The target is a winged helix DNA-binding domain-containing protein from Parasphingorhabdus: MPWMLSGSPELPETGPQENSRNIAALLLKIWSIRANDFKYFAEDFGEVPWNIMLDLTCSAHHGKTVVASDLAITYDVPKTTMNRYVDYLHNIGLVEKKRDADNRVRVLLSLTDEANDMMTQTLSKIAAEMGKAPV

The starting design is a 94-residue minibinder: SSSSGGSDDEIVREAMQEFVEQVVEGMRAFQRLQAAGASLPTLAVAYMKADRLSQKLIKLIKARKPKKFQKALKEFREEIAENKKEAAEEAAAQ

Structure prediction before any mutation:
């Protein structure tokens, strides 16, 4: 049955619509991983807190200092709004605040050891899903 | 389809298509880095670029005033250009 074998398996769509579906499925899986791993914070742990955690993870690894006031600019939110996000993360034990010795008006941010461990576990799961995603 | 809303809808559709293309290119680069044994923070940077680009796309979709729309469009395009520049620099460093 040559026509059945050559014609039966539908070739995957390789165009923009197939890529959009694959990316949407990946994003939903990533969101599920985040939701499960941070479920005890989920009510107050939205996209901006998550992005702060990512920024701190990447910056720490590259030896970069993260200044709280610069995050307000990065995420296009008022400084008071960013201060509330940072205070929330600090109060739940994920972020440490330290005043810059060289410029005392600047507040430096870093992840706690617990937060680093959580980010490592969650990002490892995300990396596994990204490595499997069809491209 | 010549209304201002219609023109903005076309720009958003094109932006969504370019976002998908950039994520696919980023996923391919991510998979090459992973196969090469890149560290987890290096892989996280690649993920964060896609996440930041998605946030700028969402900002563009939500913009209701012409000034905000043009600013969001400029920021979206600048983010893509920066990501492409960084990718080219990383490829050249191989």
């Amino acid at each position: 049955m040559p026509w059945m074998l050559s014609g039966s398996p539908e070739l995957p769509e390789t165009g923009p619509q197939e890529n959009s579906r694959n990316i949407a499925a990946l994003l939903l899986k990533i969101w599920s991983i985040r939701a499960n791993d941070f479920k005890y914070f989920a009510e107050d742990f939205g996209e901006v807190p998550w992005n702060i955690m990512l920024d701190l993870t990447c910056s720490a690894h590259h030896g970069k200092t993260v200044v709280a006031s610069d995050l307000a600019i990065t995420y296009d939110v008022p400084k008071t709004t960013m201060n509330r996000y940072v205070d929330y993360l600090h109060n739940i034990g994920l972020v440490e605040k330290k005043r810059d010795a060289d410029n005392r008006v600047r507040v430096l941010l870093s992840l706690t050891d617990e937060a680093n461990d959580m980010m490592t576990q969650t990002l490892s799961k995300i990396a596994a899903e990204m490595g499997k995603a069809p491209v | 389809s010549s209304s201002s809303g219609g023109s903005d809808d076309e720009i958003v559709r094109e932006a969504m298509q370019e976002f998908v293309e950039q994520v696919v290119e980023g996923m391919r680069a991510f998979q090459r880095l992973q196969a090469a044994g890149a560290s987890l923070p290096t892989l996280a940077v690649a993920y964060m670029k896609a996440d930041r680009l998605s946030q700028k796309l969402i900002k563009l979709i939500k913009a209701r005033k012409p000034k905000k729309f043009q600013k969001a469009l400029k920021e979206f395009r600048e983010e893509i250009a920066e990501n492409k520049k960084e990718a080219a620099e990383e490829a050249a460093a191989q």

The site is a largely helical surface that brings together target residues such as Ile23, Leu54, Cys58, Leu123 and Met130. The binder's first helix lies against the target's Asn19 to Leu26 stretch and its C-terminal end, while the second runs from target His61 and Leu123 toward Asp76. All structures and binding effects described here are computed predictions, not measurements.

The first variant has glutamate in place of Arg28 and tyrosine in place of Phe30, and is predicted to bind far worse. In the starting design, Arg28 rests on target Val135 and Phe30 on target Ala127 and Met130. A hydroxyl may suit that nonpolar patch poorly, but the variant cannot be placed reliably, and neither change can be singled out. The starting design remains the template, the best design so far.

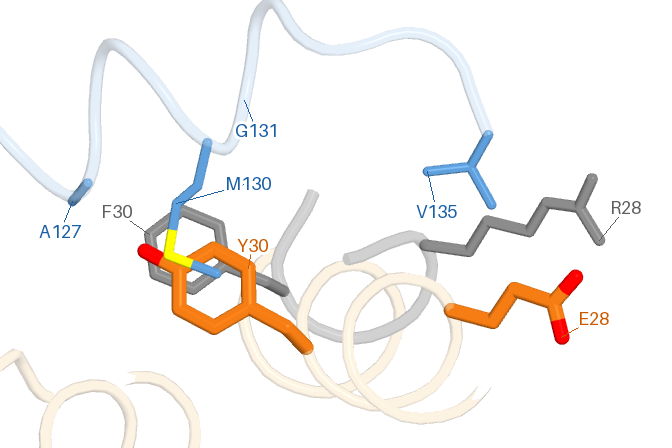
Glu28 and Tyr30 near target Ala127, Met130 and Val135, with old side chains gray, new ones orange and target residues blue. Dashes in these pictures mark polar contacts in a single prediction; only those that persist from model to model count as bonds in the text.

Glycine in place of Pro41, with leucine in place of Ser54, gives a large predicted gain. The serine had no steady partner, whereas the leucine reaches target Leu27, plausibly burying more hydrophobic surface. Glycine gives up most of proline's contact with target His61, and binder Arg52 and Gln55 pick up target Tyr75 and Asn51, respectively. Either change could be responsible, and both enter the template.

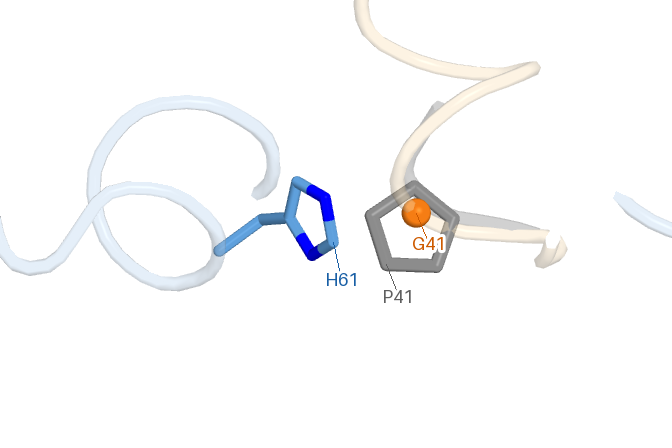
Glycine in place of Pro41, beside target His61.

With lysine in place of Val23 and tyrosine in place of Val24, predicted binding is sharply reduced. Val23 sat against target Ile23, and Val24 against target Asn19 and Val135. No dependable arrangement emerges for the variant, so a poor fit of charge or bulk here is only an inference.

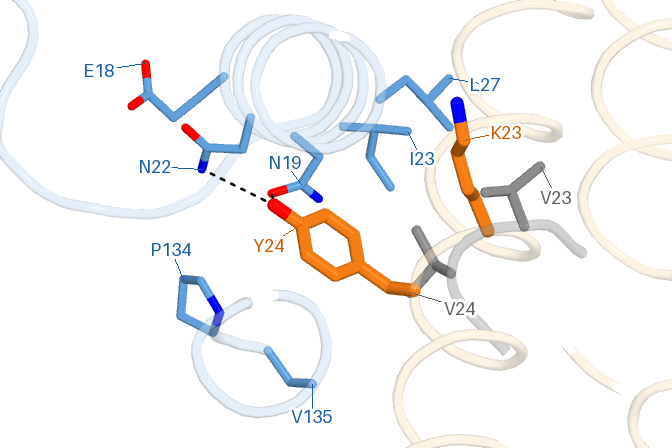
Lys23 and Tyr24 with target Asn19, Ile23 and Val135.

Valine in place of Met27, together with histidine in place of Asp51, is predicted to improve binding. Valine keeps methionine's contacts with target Leu26 and Val135. The aspartate had no lasting contact, but histidine hydrogen bonds to target Glu47 and lies against target Trp50 and Leu54. Trading an acid near Glu47 for a hydrogen-bonding ring seems the likelier cause, though it is not tested alone. Both changes carry forward.

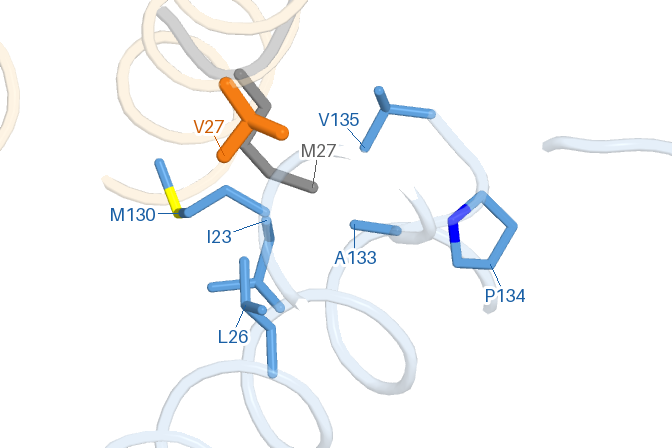
Valine in place of Met27, among target Leu26, Met130 and Val135.

Methionine in place of Val23 and serine in place of Pro66 are expected to enhance affinity. Methionine stays on target Ile23, and loop position 66 has no steady contact either way. Elsewhere, binder Phe19 gains target Leu27, and binder Thr42 and His51 form hydrogen bonds to target His61 and Asn51, respectively, while some contacts lapse, including binder Val27 with target Leu26. The interface may be settling differently, and the template takes both changes.

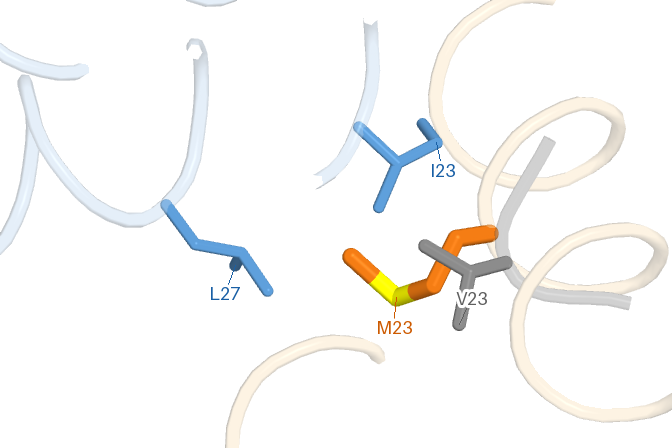
Methionine in place of Val23, near target Ile23 and Leu27.

Histidine in place of Met48, with isoleucine in place of Leu54, leaves predicted binding about the same. Histidine retains the contacts with target Leu54 and Cys58 and adds a hydrogen bond to target Asp55, while isoleucine still meets target Leu27. The new bond may only repay the cost of taking polar groups out of water. The template is kept.

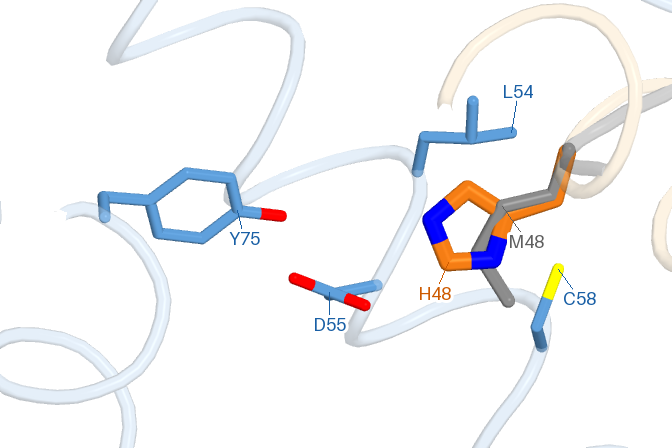
Histidine in place of Met48, with target Leu54, Asp55 and Cys58.

Serine in place of Val45 and isoleucine in place of His51 bring a predicted loss. Serine only grazes target Cys58 and His62, which valine covered. Isoleucine gives up histidine's packing on target Trp50 and Leu54, and its side chain cannot hydrogen bond to target Asn51. Both changes thin the interface, so either could contribute.

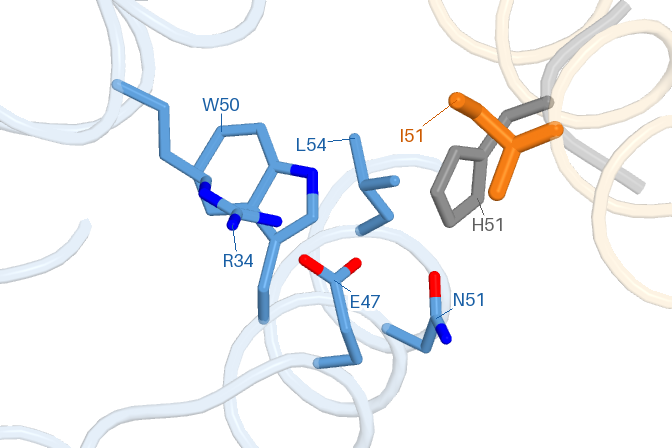
Isoleucine in place of His51, near target Trp50, Asn51 and Leu54.

With arginine in place of Gln31 and histidine in place of Met48, predicted binding is essentially unchanged. Arginine preserves glutamine's hydrogen bonds to the target backbone at Met130, Gly131 and Ala133 and adds Val135, although binder Arg28 loses that residue. His48 again touches target Asp55, now without the hydrogen bond. Either donor seems to serve at position 31, and neither change is adopted.

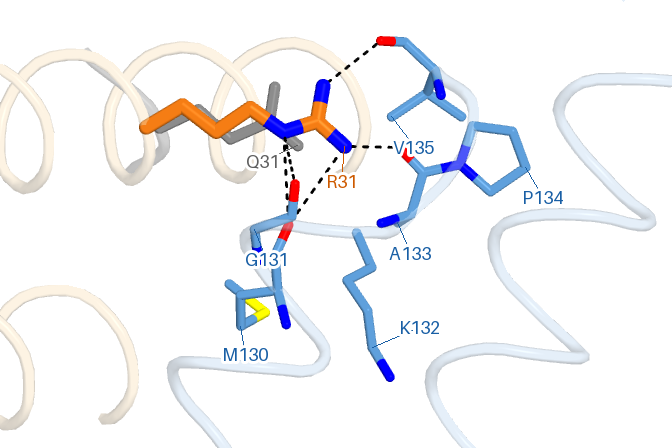
Arginine in place of Gln31, alongside target Met130 through Val135.

Glutamine in place of Thr42, combined with tyrosine in place of Ala44, is predicted to impair binding. Threonine's hydrogen bonds to target His61 disappear. Tyrosine reaches beyond alanine's partner, target Leu123, to Thr57 and His61, but binder Leu40 comes away from target Thr120 and Leu123. The large ring may be propping the surfaces apart.

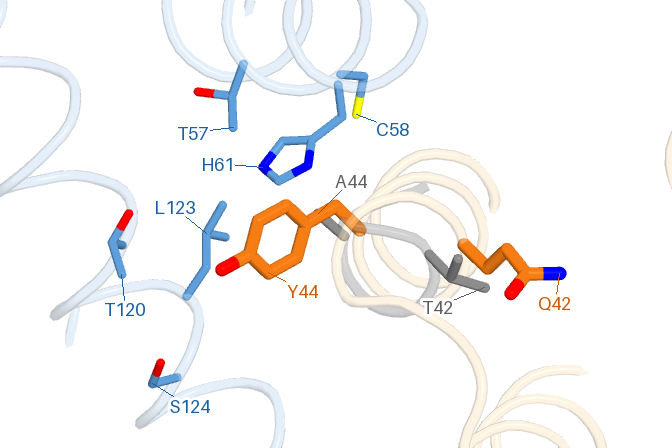
Gln42 and Tyr44 with target Thr57, His61 and Leu123.

A variant with phenylalanine in place of Val27 and histidine in place of Ser39 is predicted to bind worse. Phenylalanine adds target Ile23 and Leu26 to valine's partners, Met130 and Val135, and histidine settles on target His61, which serine only brushed. Binder Val24 does lose target Val135, but the contacts do not readily explain the result.

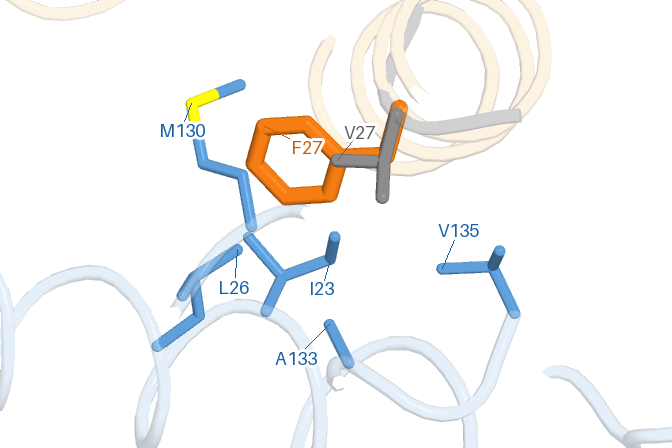
Phenylalanine in place of Val27, among target Ile23, Leu26, Met130 and Val135.

Leucine in place of Ala44 and valine in place of Gln55 are expected to reduce affinity. Valine trades glutamine's hydrogen bond to target Glu47 for contact with target Tyr75. Leucine adds target Thr57, yet its neighbours Thr42 and Val45 lose their holds on target His61 and Cys58, again suggesting crowding at position 44.

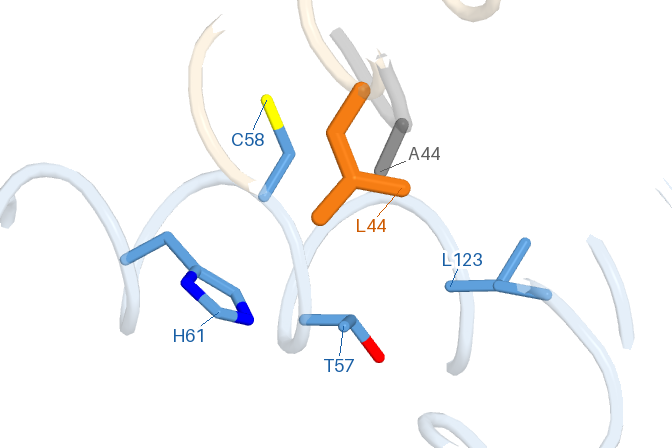
Leucine in place of Ala44, with target Thr57, Cys58, His61 and Leu123.

Aspartate in place of Ser39 and threonine in place of Leu54 make little difference to predicted binding. Position 39 still only skims target His61, and threonine maintains the contact with target Leu27, perhaps through the methyl group that the original Ser54 lacked. The template stays as it is.

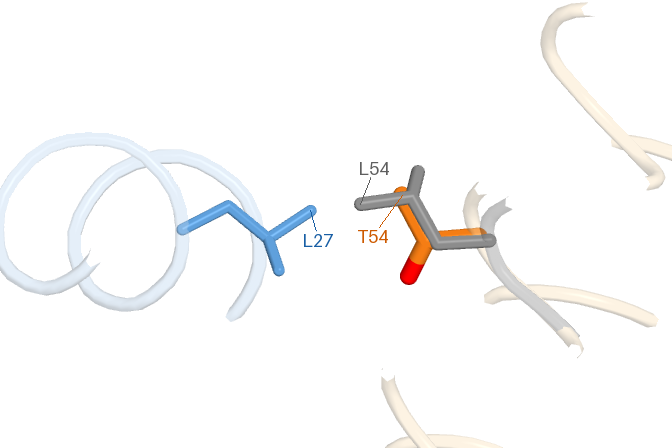
Threonine in place of binder Leu54, beside target Leu27.

Lysine in place of Leu40, with valine in place of Leu43, produces a large predicted loss. Leu40 lay on target Thr120 and Leu123, whereas lysine finds no stable partner. Valine engages target Leu123 and Ala127 more than Leu43 did, but binder Gln34 and Thr42 lose their hydrogen bonds to the target. Removing a hydrophobic anchor may loosen this end of the interface.

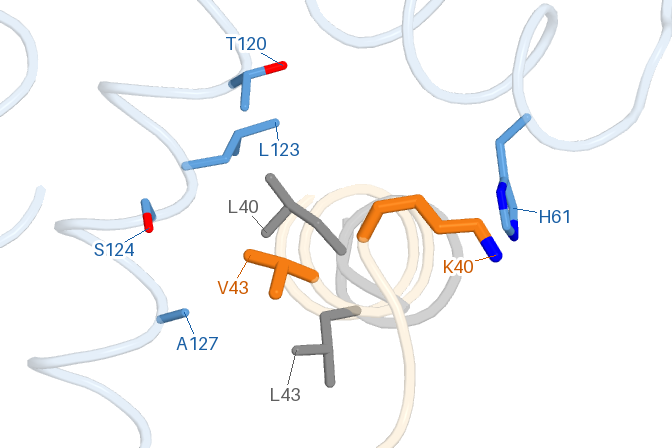
Lys40 and Val43 near target Thr120, Leu123 and Ala127.

With methionine in place of Gln31 and leucine in place of Ala44, predicted binding is reduced. Methionine touches target Gly131 and Ala133 but cannot donate glutamine's hydrogen bonds to the backbone. Leu44 gains target Thr57 and Cys58 while binder Leu40, Thr42 and Val45 each lose a contact, so both changes are suspect.

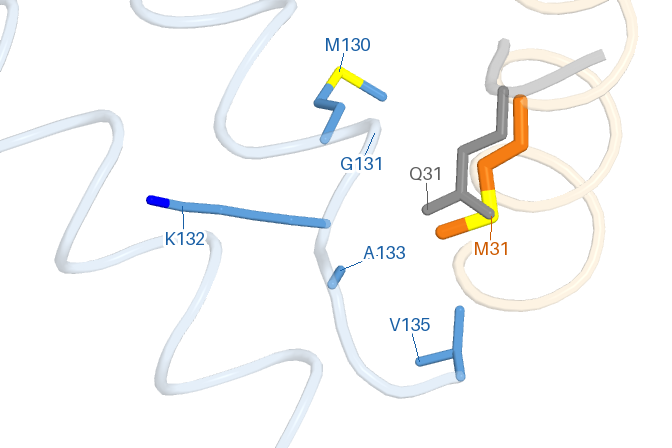
Methionine in place of Gln31, near target Met130, Gly131 and Ala133.

Lysine in place of Arg28 and aspartate in place of Lys65 are predicted to be roughly neutral. Lysine rests on target Val135 as arginine did, presumably because both have long aliphatic stems. Loop position 65 has no persistent partner before or after. Neither change is retained.

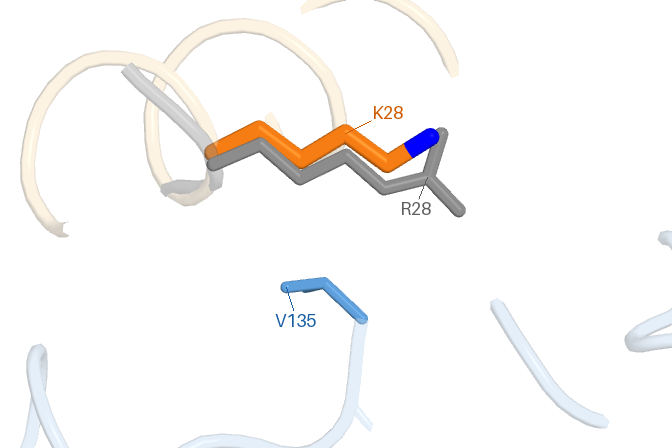
Lysine in place of Arg28, beside target Val135.

Glutamate in place of Val27 and aspartate in place of Phe30 are predicted to impair binding severely. The original pair covered target Ala127, Met130 and Val135, where burying carboxylates would probably be costly. The variant has no trustworthy binding position from which to read new contacts.

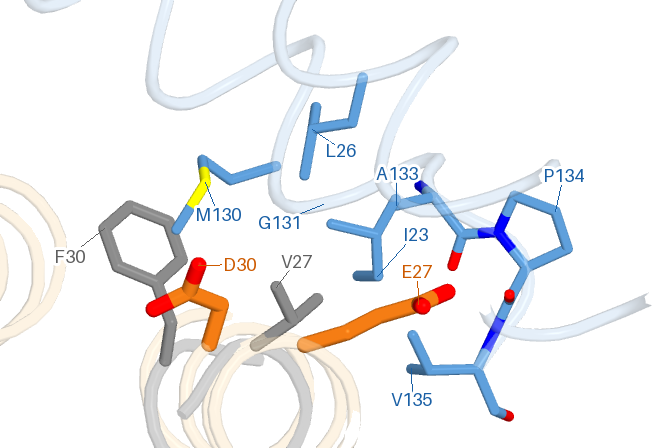
Glu27 and Asp30, laid onto the template's pose, with target Leu26, Met130 and Val135.

Valine in place of Leu43, with threonine in place of Tyr47, is expected to reduce affinity. Tyrosine spanned target Ile30, Trp50, Leu54, Leu123 and Ile126 and hydrogen bonded to Trp50. Of these, threonine reaches only Leu54 and Leu123. Val43 again meets target Leu123 and Ala127, but it appears only in variants with predicted losses, so the missing ring may not be the whole explanation.

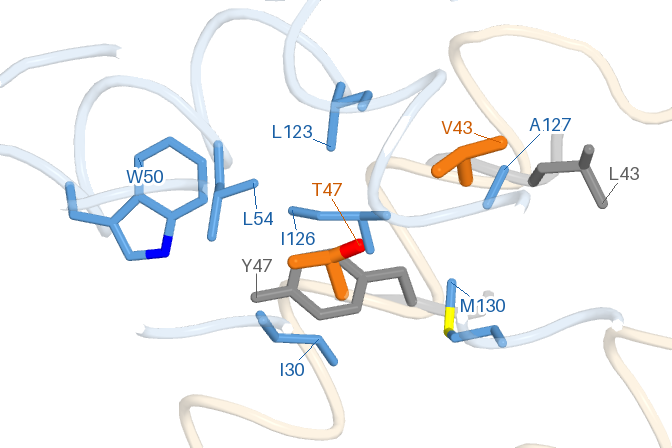
Val43 and Thr47 among target Ile30, Trp50, Leu54, Leu123 and Ile126.

The best design overall carries Met23, Val27, Gly41, His51, Leu54 and Ser66. It has a confidently modelled interface and is predicted to bind far better than the start: SSSSGGSDDEIVREAMQEFVEQMVEGVRAFQRLQAAGASLGTLAVAYMKAHRLLQKLIKLIKARKSKKFQKALKEFREEIAENKKEAAEEAAAQ

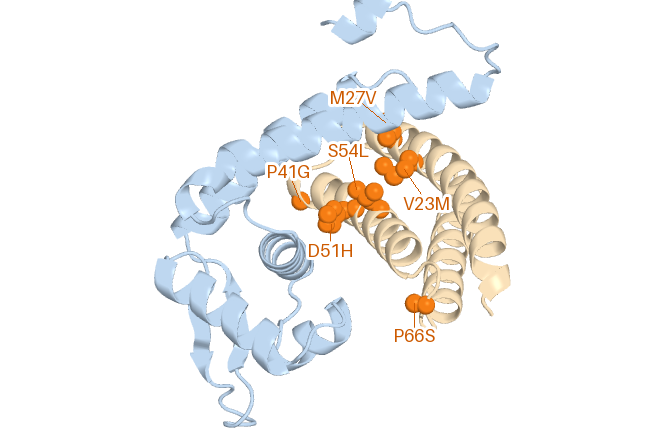
The final complex, with the target pale blue, the binder pale orange and side chains that differ from the start as orange spheres.

Against this target, the predictions favor a hydrophobic face across both helices, though paired changes leave individual contributions uncertain. On the binder's first helix, that means nonpolar residues at 23, 24 and 27 and phenylalanine at 30, covering target Ile23, Met130 and Val135. On the second, it means Leu40, a small Ala44, Val45 and the broad ring of Tyr47, with leucine, isoleucine or threonine at 54 to reach target Leu27.

The favored polar groups have specific partners: glutamine or arginine at binder position 31 for the target's C-terminal backbone, Thr42 for target His61, His51 for target Asn51, and Gln55 for target Glu47. Binder position 28 accepts arginine or lysine, and 48 methionine or histidine. The predictions argue against charge at binder positions 23, 27, 30 and 40, bulk at 44, and smaller side chains at 45 and 47. They also give little reward for new contacts that come at the expense of neighbouring ones.